Refining a nanobody against a Paenibacillus HEAT repeat protein

The target is a HEAT repeat domain-containing protein from Paenibacillus: MINIIEELKKMSQKRGFENKDDFQQLLERCKDITLSNEDVEFLIELYFKAKNLYIRNTILKALVFCEDIDLKDFFLKAFNKERYLDMRLTAIRGYAKYATEKEVEKLMSKFIEILMKRPESTPYNYQEYELLRSVFGLPYLVNQYGYACFIQAYEQVEKQYNAMPDAFKGHFTLNERGDIVQLRSLRESKKMLDEFSSRGN

The starting binder is a nanobody of 113 residues: DVQLQASGGGSVQAGGSLRLSCVASQNLSSKSWMGWYRQVPGSQRERVALIYNDKTLYAGSVEGRFTISRDNAKNSIYLQMNNLKPEDSAVYYCRALTLLNYWGQGTQVTVSS

The predicted pose of the binder on its target:
């Protein structure tokens, strides 16, 4: 039986480790084990050093499932660091376990401000919407907490998503553990998007 | 599988009142958002009123005229709609947000001038 964190520490001493498939796959298992304080300190340090977006996102998802360790400050810093709304929302999910409703509202106010600009600034950024509307994202928060801000954000995401052409919908989602689930094959998804583009859209 | 059955729609003159009812087939936690959305043809569904335990959330256009309530003994929520206006005409859907993909059958509300 391997110690996952000790193996990750060894692998991280080598250049280019962030892009190695075996490192990434092993890192994904961190959400399925019990993490000590030392383990969490390592993952936080790696999170702030990492340039690879996938590495940071994998660490966020792992720390969301961490119990018995107060990560309030970490998730607040992660929210302020990340730029994609799905990663900001994962940080909010982790933060909400330790924060008051008013503290969550402050972060959600910024989240909604950014969301309102998305149709103009990044039109047809459907991937962000698919992640936000997954059972790992806003539906989880809506069902976990009685906070109106989550309802408002979810309604806005649904409004903006439903306004997009059908070619940009139903490609993938996240399951309850935050794993990507394809709803269509990658080939079929590319075909739908290519067909939309070829019609002069 | 929880089913939600909405009823109480109908036609009414402007200024009138209607009461919508929604009955759940199973007990739903009072710690879940439940309530009403409405849809005018050609538009997306939009929130009218939601209730979570003692908290309520209304659309601005209906606040002060509509009242949502819950009767846990009957697994029911109600929407009392007073001072109805023609712009309130829509299909009204009952929803439990734990069932985000379920819209069920709506009930038609028609308000004539």
């Amino acid at each position: 039986m391997i110690n996952i964190i000790e193996e990750l520490k060894k692998m991280s001493q080598k250049r280019g480790f962030e892009n190695k498939d075996d490192f990434q796959q092993l890192l994904e298992r961190c959400k399925d084990i019990t993490l000590s304080n030392e383990d969490v300190e390592f993952l936080i340090e790696l999170y702030f050093k990492a340039k690879n977006l996938y590495i940071r996102n994998t660490i966020l998802k792992a720390l969301v499932f961490c119990e018995d360790i107060d990560l309030k400050d970490f998730f607040l810093k992660a929210f302020n660091k990340e730029r994609y709304l799905d990663m900001r929302l994962t940080a909010i999910r982790g933060y909400a376990k330790y924060a008051t409703e008013k503290e969550v509202e402050k972060l959600m106010s910024k989240f909604i401000e950014i969301l309102m600009k998305r149709p103009e600034s990044t039109p047809y950024n459907y991937q962000e919407y698919e992640l936000l509307r997954s059972v790992f994202g806003l539906p989880y928060l809506v069902n976990q907490y009685g906070y109106a801000c989550f309802i408002q954000a979810y309604e806005q995401v649904e409004k903006q998503y439903n306004a997009m052409p059908d070619a940009f919908k139903g490609h993938f989602t996240l399951n309850e553990r935050g794993d990507i689930v394809q709803l269509r094959s990658l080939r079929e998804s590319k075909k739908m998007l290519d067909e939309f583009s070829s019609r002069g859209n | 599988d929880v089913q939600l059955q909405a009823s109480g729609g109908g036609s009414v003159q402007a200024g009138g009142s209607l009461r919508l009812s929604c009955v759940a087939s199973q007990n739903l936690s009072s710690k879940s958002w439940m309530g009403w959305y409405r849809q005018v043809p050609g538009s997306q569904r939009e929130r009218v009123a939601l209730i979570y335990n003692d908290k309520t959330l209304y659309a601005g256009s209906v606040e002060g005229r509509f009242t949502i309530s819950r009767d846990n003994a009957k697994n029911s929520i109600y929407l009392q709609m007073n001072n109805l206006k023609p712009e309130d005409s829509a299909v009204y859907y009952c929803r439990a947000l734990t069932l985000l993909n379920y819209w069920g059958q709506g009930t038609q509300v028609t308000v004539s001038s």

The site is a largely helical surface. The target's Pro139, Val142, Ala148 and Ile151 offer nonpolar contact, a loop at Tyr145 and Gly146 exposes backbone, and Glu101 and Glu155 supply negative charge. The nanobody meets it with all three CDR loops and part of its framework. Residues are numbered sequentially along each chain, not by an antibody scheme. All structures and effects here come from computation, not experiment.

The first mutant changes leucine 50 to histidine and threonine 98 to arginine. The predicted outcome for engagement of the target is a large loss. In the starting design, Leu50 in CDR2 rests against the target's Ile151, while Thr98 in CDR3 touches the target's Asn143 and hydrogen-bonds to it through its own backbone. The mutant has no reliable pose. A polar ring may suit Ile151 poorly, or arginine may crowd Asn143.

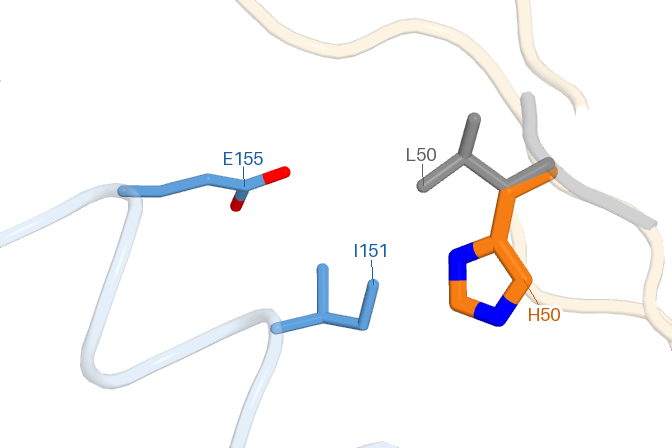
Leucine 50 to histidine, overlaid on the earlier pose near Ile151 and Glu155, with the old side chain gray, the new one orange and target residues blue. Dashes in these pictures mark polar contacts in a single prediction; the description keeps to bonds found in a majority of the models.

Leucine 50 to phenylalanine with leucine 57 to arginine, versus the starting design: a large predicted advantage to the starting design. Both CDR2 leucines touch the target's Ile151, and Leu57 also covers Ala148. The mutant cannot be placed with confidence, perhaps because this small nonpolar patch accommodates neither a bulky ring nor a charge easily.

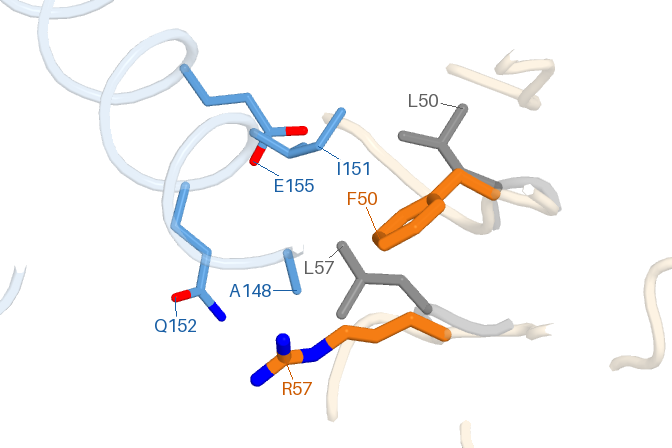
Leucine 50 to phenylalanine and leucine 57 to arginine, overlaid on the earlier pose near Ala148, Ile151, Gln152 and Glu155.

The next changes are tyrosine 52 to leucine and leucine 97 to histidine. The modelled hold on the target is much looser. Tyr52 in CDR2 had lain along the target's Tyr145 and Gly146, and Leu97 in CDR3 against its Val142. No trustworthy pose emerges. Histidine may be too polar a partner for valine, but the two effects cannot be separated.

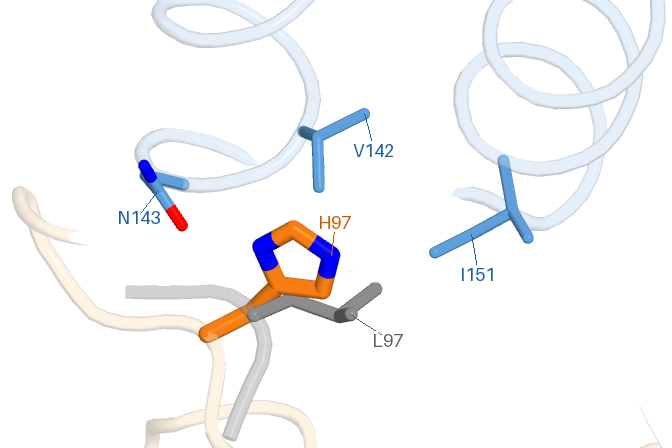
Leucine 97 to histidine, overlaid on the earlier pose near Val142, Asn143 and Ile151.

Now leucine 50 to isoleucine and tyrosine 52 to threonine are evaluated, and the result is predicted to bind far more tightly than the starting design. Ile50 keeps the contact with the target's Ile151, while Thr52 makes no lasting contact. Elsewhere, the binder's Arg95 gains a salt bridge to Glu158, Tyr37 settles against Glu155 and Leu99 reaches Val135, though Leu100 leaves Pro139. A branched side chain at 50, a smaller one at 52, or both may let the binder seat differently. This mutant becomes the working design.

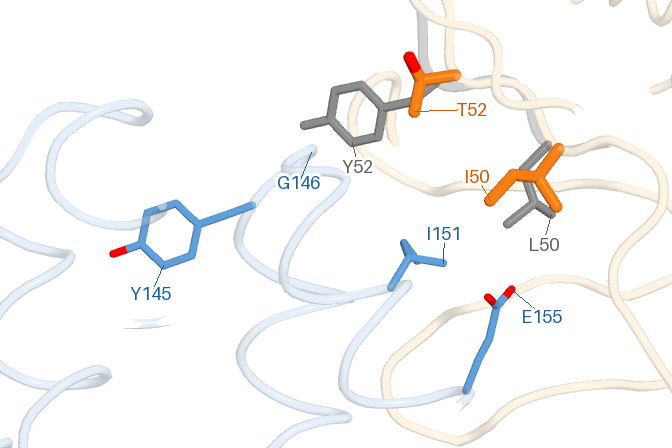
Leucine 50 to isoleucine and tyrosine 52 to threonine, near Tyr145, Gly146, Ile151 and Glu155.

Relative to the working design, tryptophan 33 to tyrosine makes a much poorer predicted binder. Trp33 in CDR1 spans the target's Gly146 and Ile151, and with tyrosine the pose becomes uncertain. This mutation stands alone, so aromatic character is evidently not enough. Glycine has no side chain, and the broad indole probably covers that open surface better than a single ring.

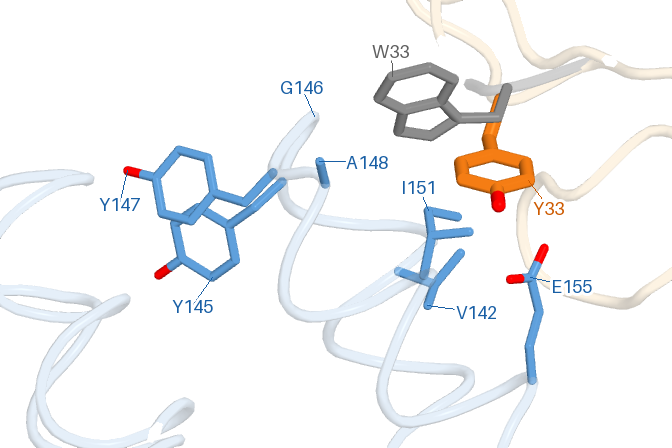
Tryptophan 33 to tyrosine, overlaid on the earlier pose near Val142, Gly146 and Ile151.

For tryptophan 33 to methionine with leucine 57 to asparagine, the computed outcome is a large loss of engagement. The indole over the target's Gly146 and Ile151 becomes a flexible chain, and the leucine beside its Ala148 becomes a polar amide. No dependable pose is found, plausibly because both mutations reduce nonpolar cover.

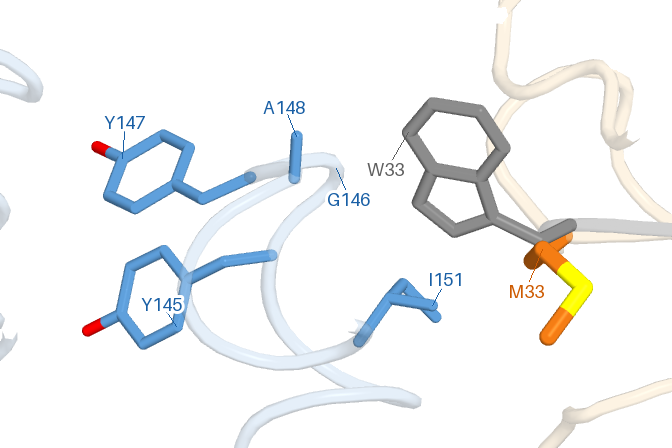
Tryptophan 33 to methionine, overlaid on the earlier pose near Gly146, Ala148 and Ile151.

Threonine 98 to serine, versus the working design: predicted binding strongly favors the working design. Thr98 now only grazes the target's Pro139 and Asn143, yet removing its methyl group leaves no settled pose. The contacts do not explain this, though threonine's branching may help shape CDR3.

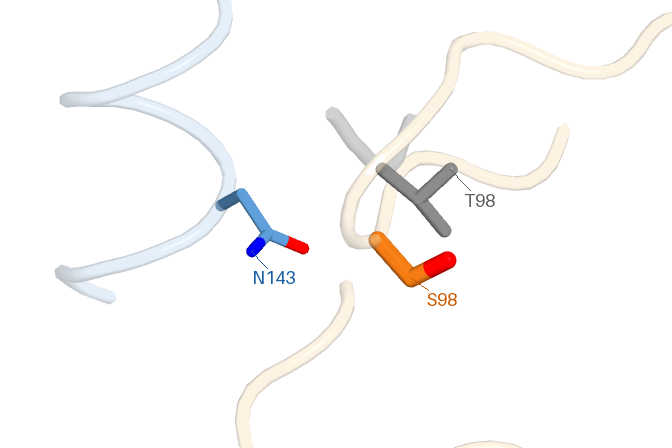
Threonine 98 to serine, overlaid on the earlier pose beside Asn143.

The changes here are threonine 52 to arginine and lysine 55 to arginine, both in CDR2. The modelled hold on the target is tighter. Arg52 reaches the target's Gly146, where threonine had no steady partner. Arg55 retains lysine's salt bridge to Glu101 and its hydrogen bond to the Gly146 backbone. The binder's Leu97 also picks up Val142, while its Asn101 loses close packing with Tyr154. Arginine's reach and flat, hydrogen-donating tip plausibly suit exposed backbone, though neither mutation can be credited alone. Both enter the working design.

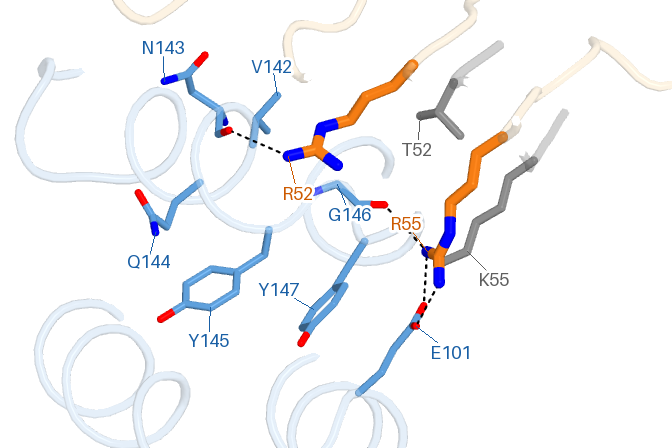
Threonine 52 to arginine and lysine 55 to arginine, near Glu101, Asn143 and Gly146.

With asparagine 101 to serine under evaluation, the result is a tighter predicted binder than the working design. Asn101 in CDR3 had hydrogen-bonded to the target's Tyr154, which serine only brushes. The binder's Arg95 now bonds to Tyr154 instead, while Leu99 loses Val135. The shorter side chain seems to make room for a better partner, so giving up a hydrogen bond can pay. Ser101 is carried forward.

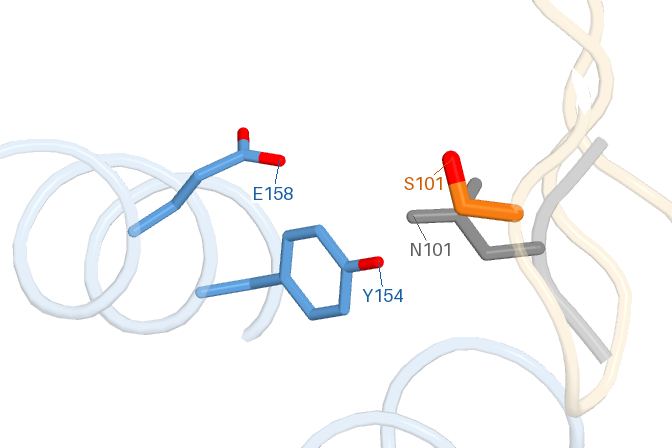
Asparagine 101 to serine, near Tyr154 and Glu158.

Relative to this working design, arginine 52 to isoleucine with leucine 99 to valine is expected to bind far more poorly. By now Arg52 lies against the target's Gly146 and hydrogen-bonds to the Asn143 backbone, and Leu99 in CDR3 leans on Tyr140. The mutant's placement is unreliable. Isoleucine's side chain cannot donate that bond, and valine may fall short of the tyrosine.

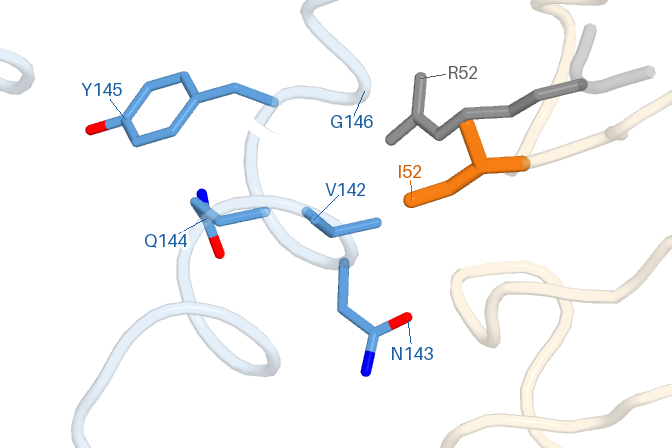
Arginine 52 to isoleucine, near Val142, Asn143 and Gly146.

The predicted outcome of leucine 57 to serine is a large loss. Leu57 covers the target's Ala148 and Ile151, and serine yields no convincing pose. As a lone mutation, it supports what the arginine and asparagine mutants only suggested: this position probably needs nonpolar bulk.

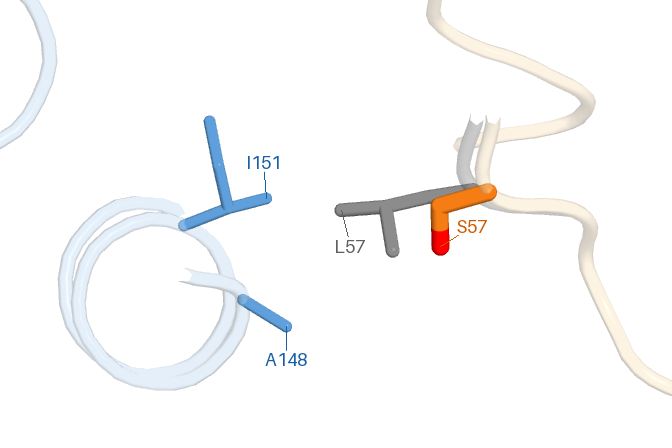
Leucine 57 to serine, overlaid on the earlier pose near Ala148 and Ile151.

Arginine 95 to phenylalanine with leucine 99 to asparagine, versus the working design: a large computed advantage to the working design. Arg95 in CDR3 links the target's Tyr154 and Glu158, and phenylalanine can supply neither the hydrogen bond nor the charge. Asparagine also puts a polar group where leucine met Tyr140. Either could account for the lack of a clear pose.

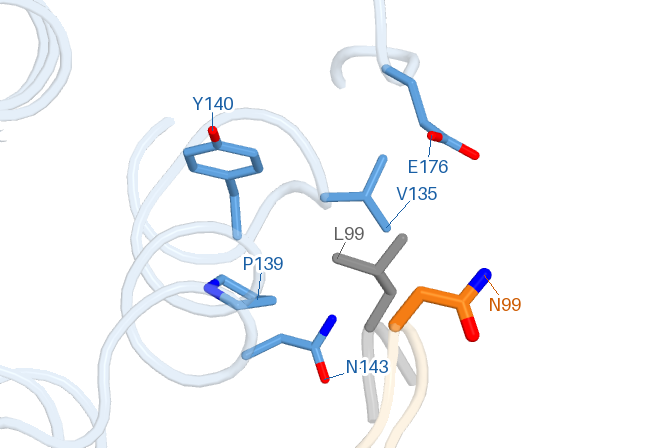
Leucine 99 to asparagine, overlaid on the earlier pose near Pro139, Tyr140 and Asn143.

The change is leucine 99 to phenylalanine, and the predicted hold is much looser. The ring keeps leucine's contact with the target's Tyr140 and adds Pro139 and Asn143. However, the binder's Arg95 loses its hydrogen bond to Tyr154, and Arg55 no longer sits snugly against Gly146. The added bulk may shift the whole binder, so that local gains cost more elsewhere.

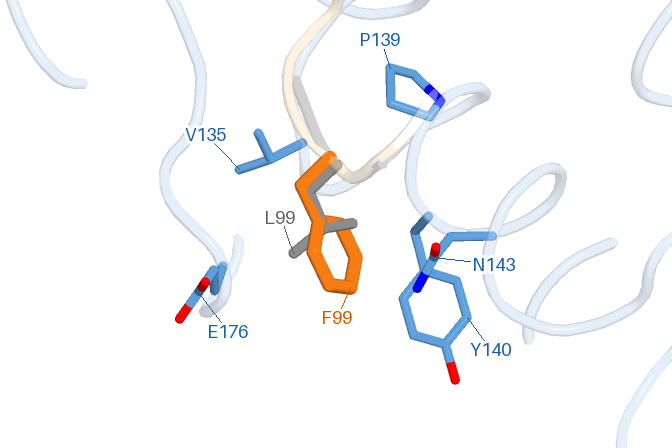
Leucine 99 to phenylalanine, near Pro139, Tyr140 and Asn143.

Arginine 55 to lysine and leucine 99 to proline are evaluated together, and the modelled binder is far looser than the working design. Lys55 preserves arginine's contacts with the target's Glu101 and Gly146. Pro99 trades Tyr140 for Pro139 and Asn143, and the bond from the binder's Arg95 to Tyr154 disappears again. The resemblance to the phenylalanine mutant points toward position 99, without clearing the lysine.

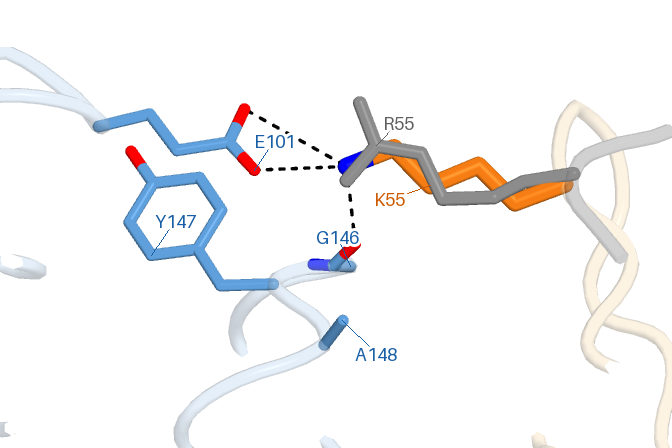
Arginine 55 to lysine, near Glu101 and Gly146.

Relative to the working design, tryptophan 33 to leucine with leucine 99 to tryptophan makes a much poorer binder in the prediction. Trp33 now stretches across the target's Val142, Gly146 and Ile151, while Leu99 meets Tyr140. The swap leaves the pose unresolved. Leucine is probably too small for the first site, and tryptophan may be too large for the second.

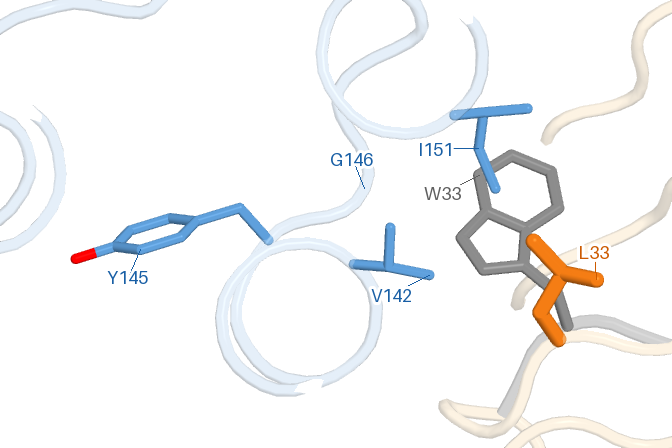
Tryptophan 33 to leucine, overlaid on the earlier pose near Val142, Gly146 and Ile151.

For leucine 57 to valine with arginine 95 to alanine, the expected outcome is a large loss. Valine stays nonpolar but has less reach toward the target's Ala148 and Ile151, and alanine cannot bond to Tyr154 or Glu158. No credible pose results, and the pairing leaves open whether valine alone would be tolerated.

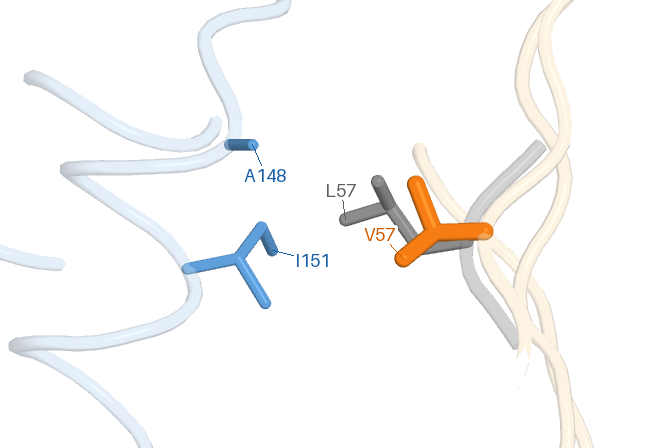
Leucine 57 to valine, overlaid on the earlier pose near Ala148 and Ile151.

Arginine 95 to leucine with threonine 98 to isoleucine, versus the working design: the prediction heavily favors the working design. Leucine removes the polar links to the target's Tyr154 and Glu158. Isoleucine keeps threonine's branching but drops its hydroxyl, at a position only lightly touching Pro139 and Asn143. The pose is uncertain, and either mutation may contribute.

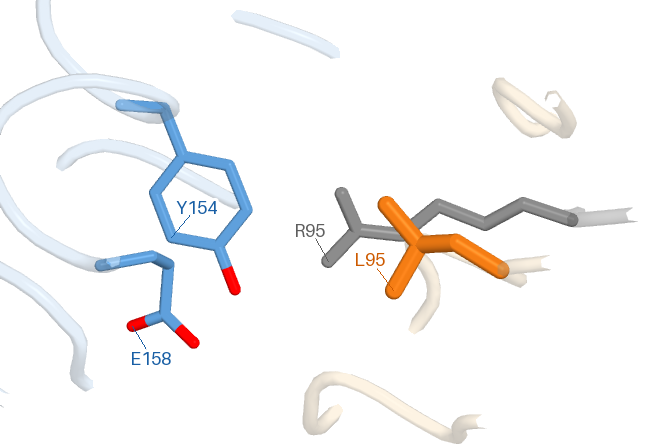
Arginine 95 to leucine, near Tyr154 and Glu158.

The changes are arginine 52 to isoleucine and arginine 95 to leucine. The computed hold is much looser. One arginine had engaged the target's Asn143 backbone and Gly146, the other Tyr154 and Glu158. The model cannot place the mutant reliably, probably because nonpolar side chains leave the polar partners unsatisfied.

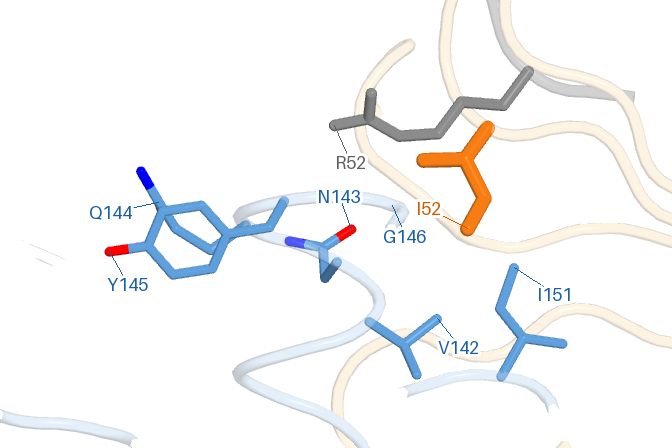
Arginine 52 to isoleucine, near Asn143, Gly146 and Ile151.

The best design overall carries leucine 50 to isoleucine, tyrosine 52 to arginine, lysine 55 to arginine and asparagine 101 to serine. It has a confidently modelled interface and is predicted to bind far better than the start: DVQLQASGGGSVQAGGSLRLSCVASQNLSSKSWMGWYRQVPGSQRERVAIIRNDRTLYAGSVEGRFTISRDNAKNSIYLQMNNLKPEDSAVYYCRALTLLSYWGQGTQVTVSS

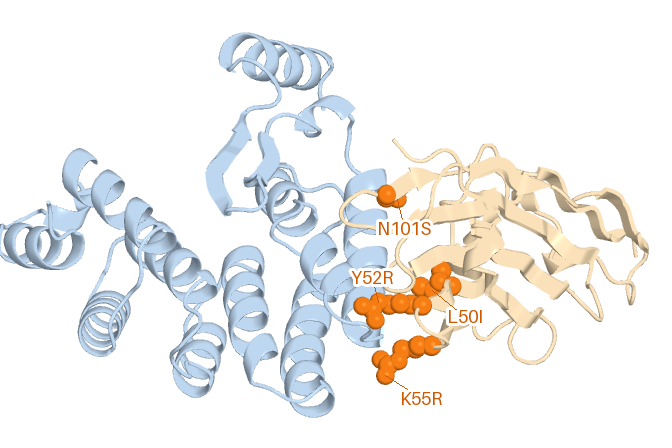
The whole final complex, with the target pale blue, the binder pale orange and side chains that differ from the start as orange spheres.

The predictions favor a fitted nonpolar center, with the binder's Trp33 over the target's Val142, Gly146 and Ile151, Ile50 against Ile151, and Leu57 across Ala148 and Ile151. In CDR3, Leu99 meets Tyr140 and Leu97 ends up against Tyr154.

Around that center, they favor long, positively charged hydrogen-bond donors: Arg52 for the target's Asn143 backbone, Arg55 for Glu101 and the Gly146 backbone, and Arg95 for Tyr154 and Glu158. A small serine at binder position 101 appears to give Arg95 room. The framework's Tyr37 and Arg47 hold the target's Glu155, and Gln44 engages Lys159 and Asn162, although these positions go untested.

On the binder, the predictions argue most directly against tyrosine at 33, serine at 57 or 98, and phenylalanine at 99. Nonpolar replacements for Arg52 and Arg95 also look unfavorable, though they appear only in paired mutations. Above all, the models favor preserving this arrangement over adding local contacts that disturb it.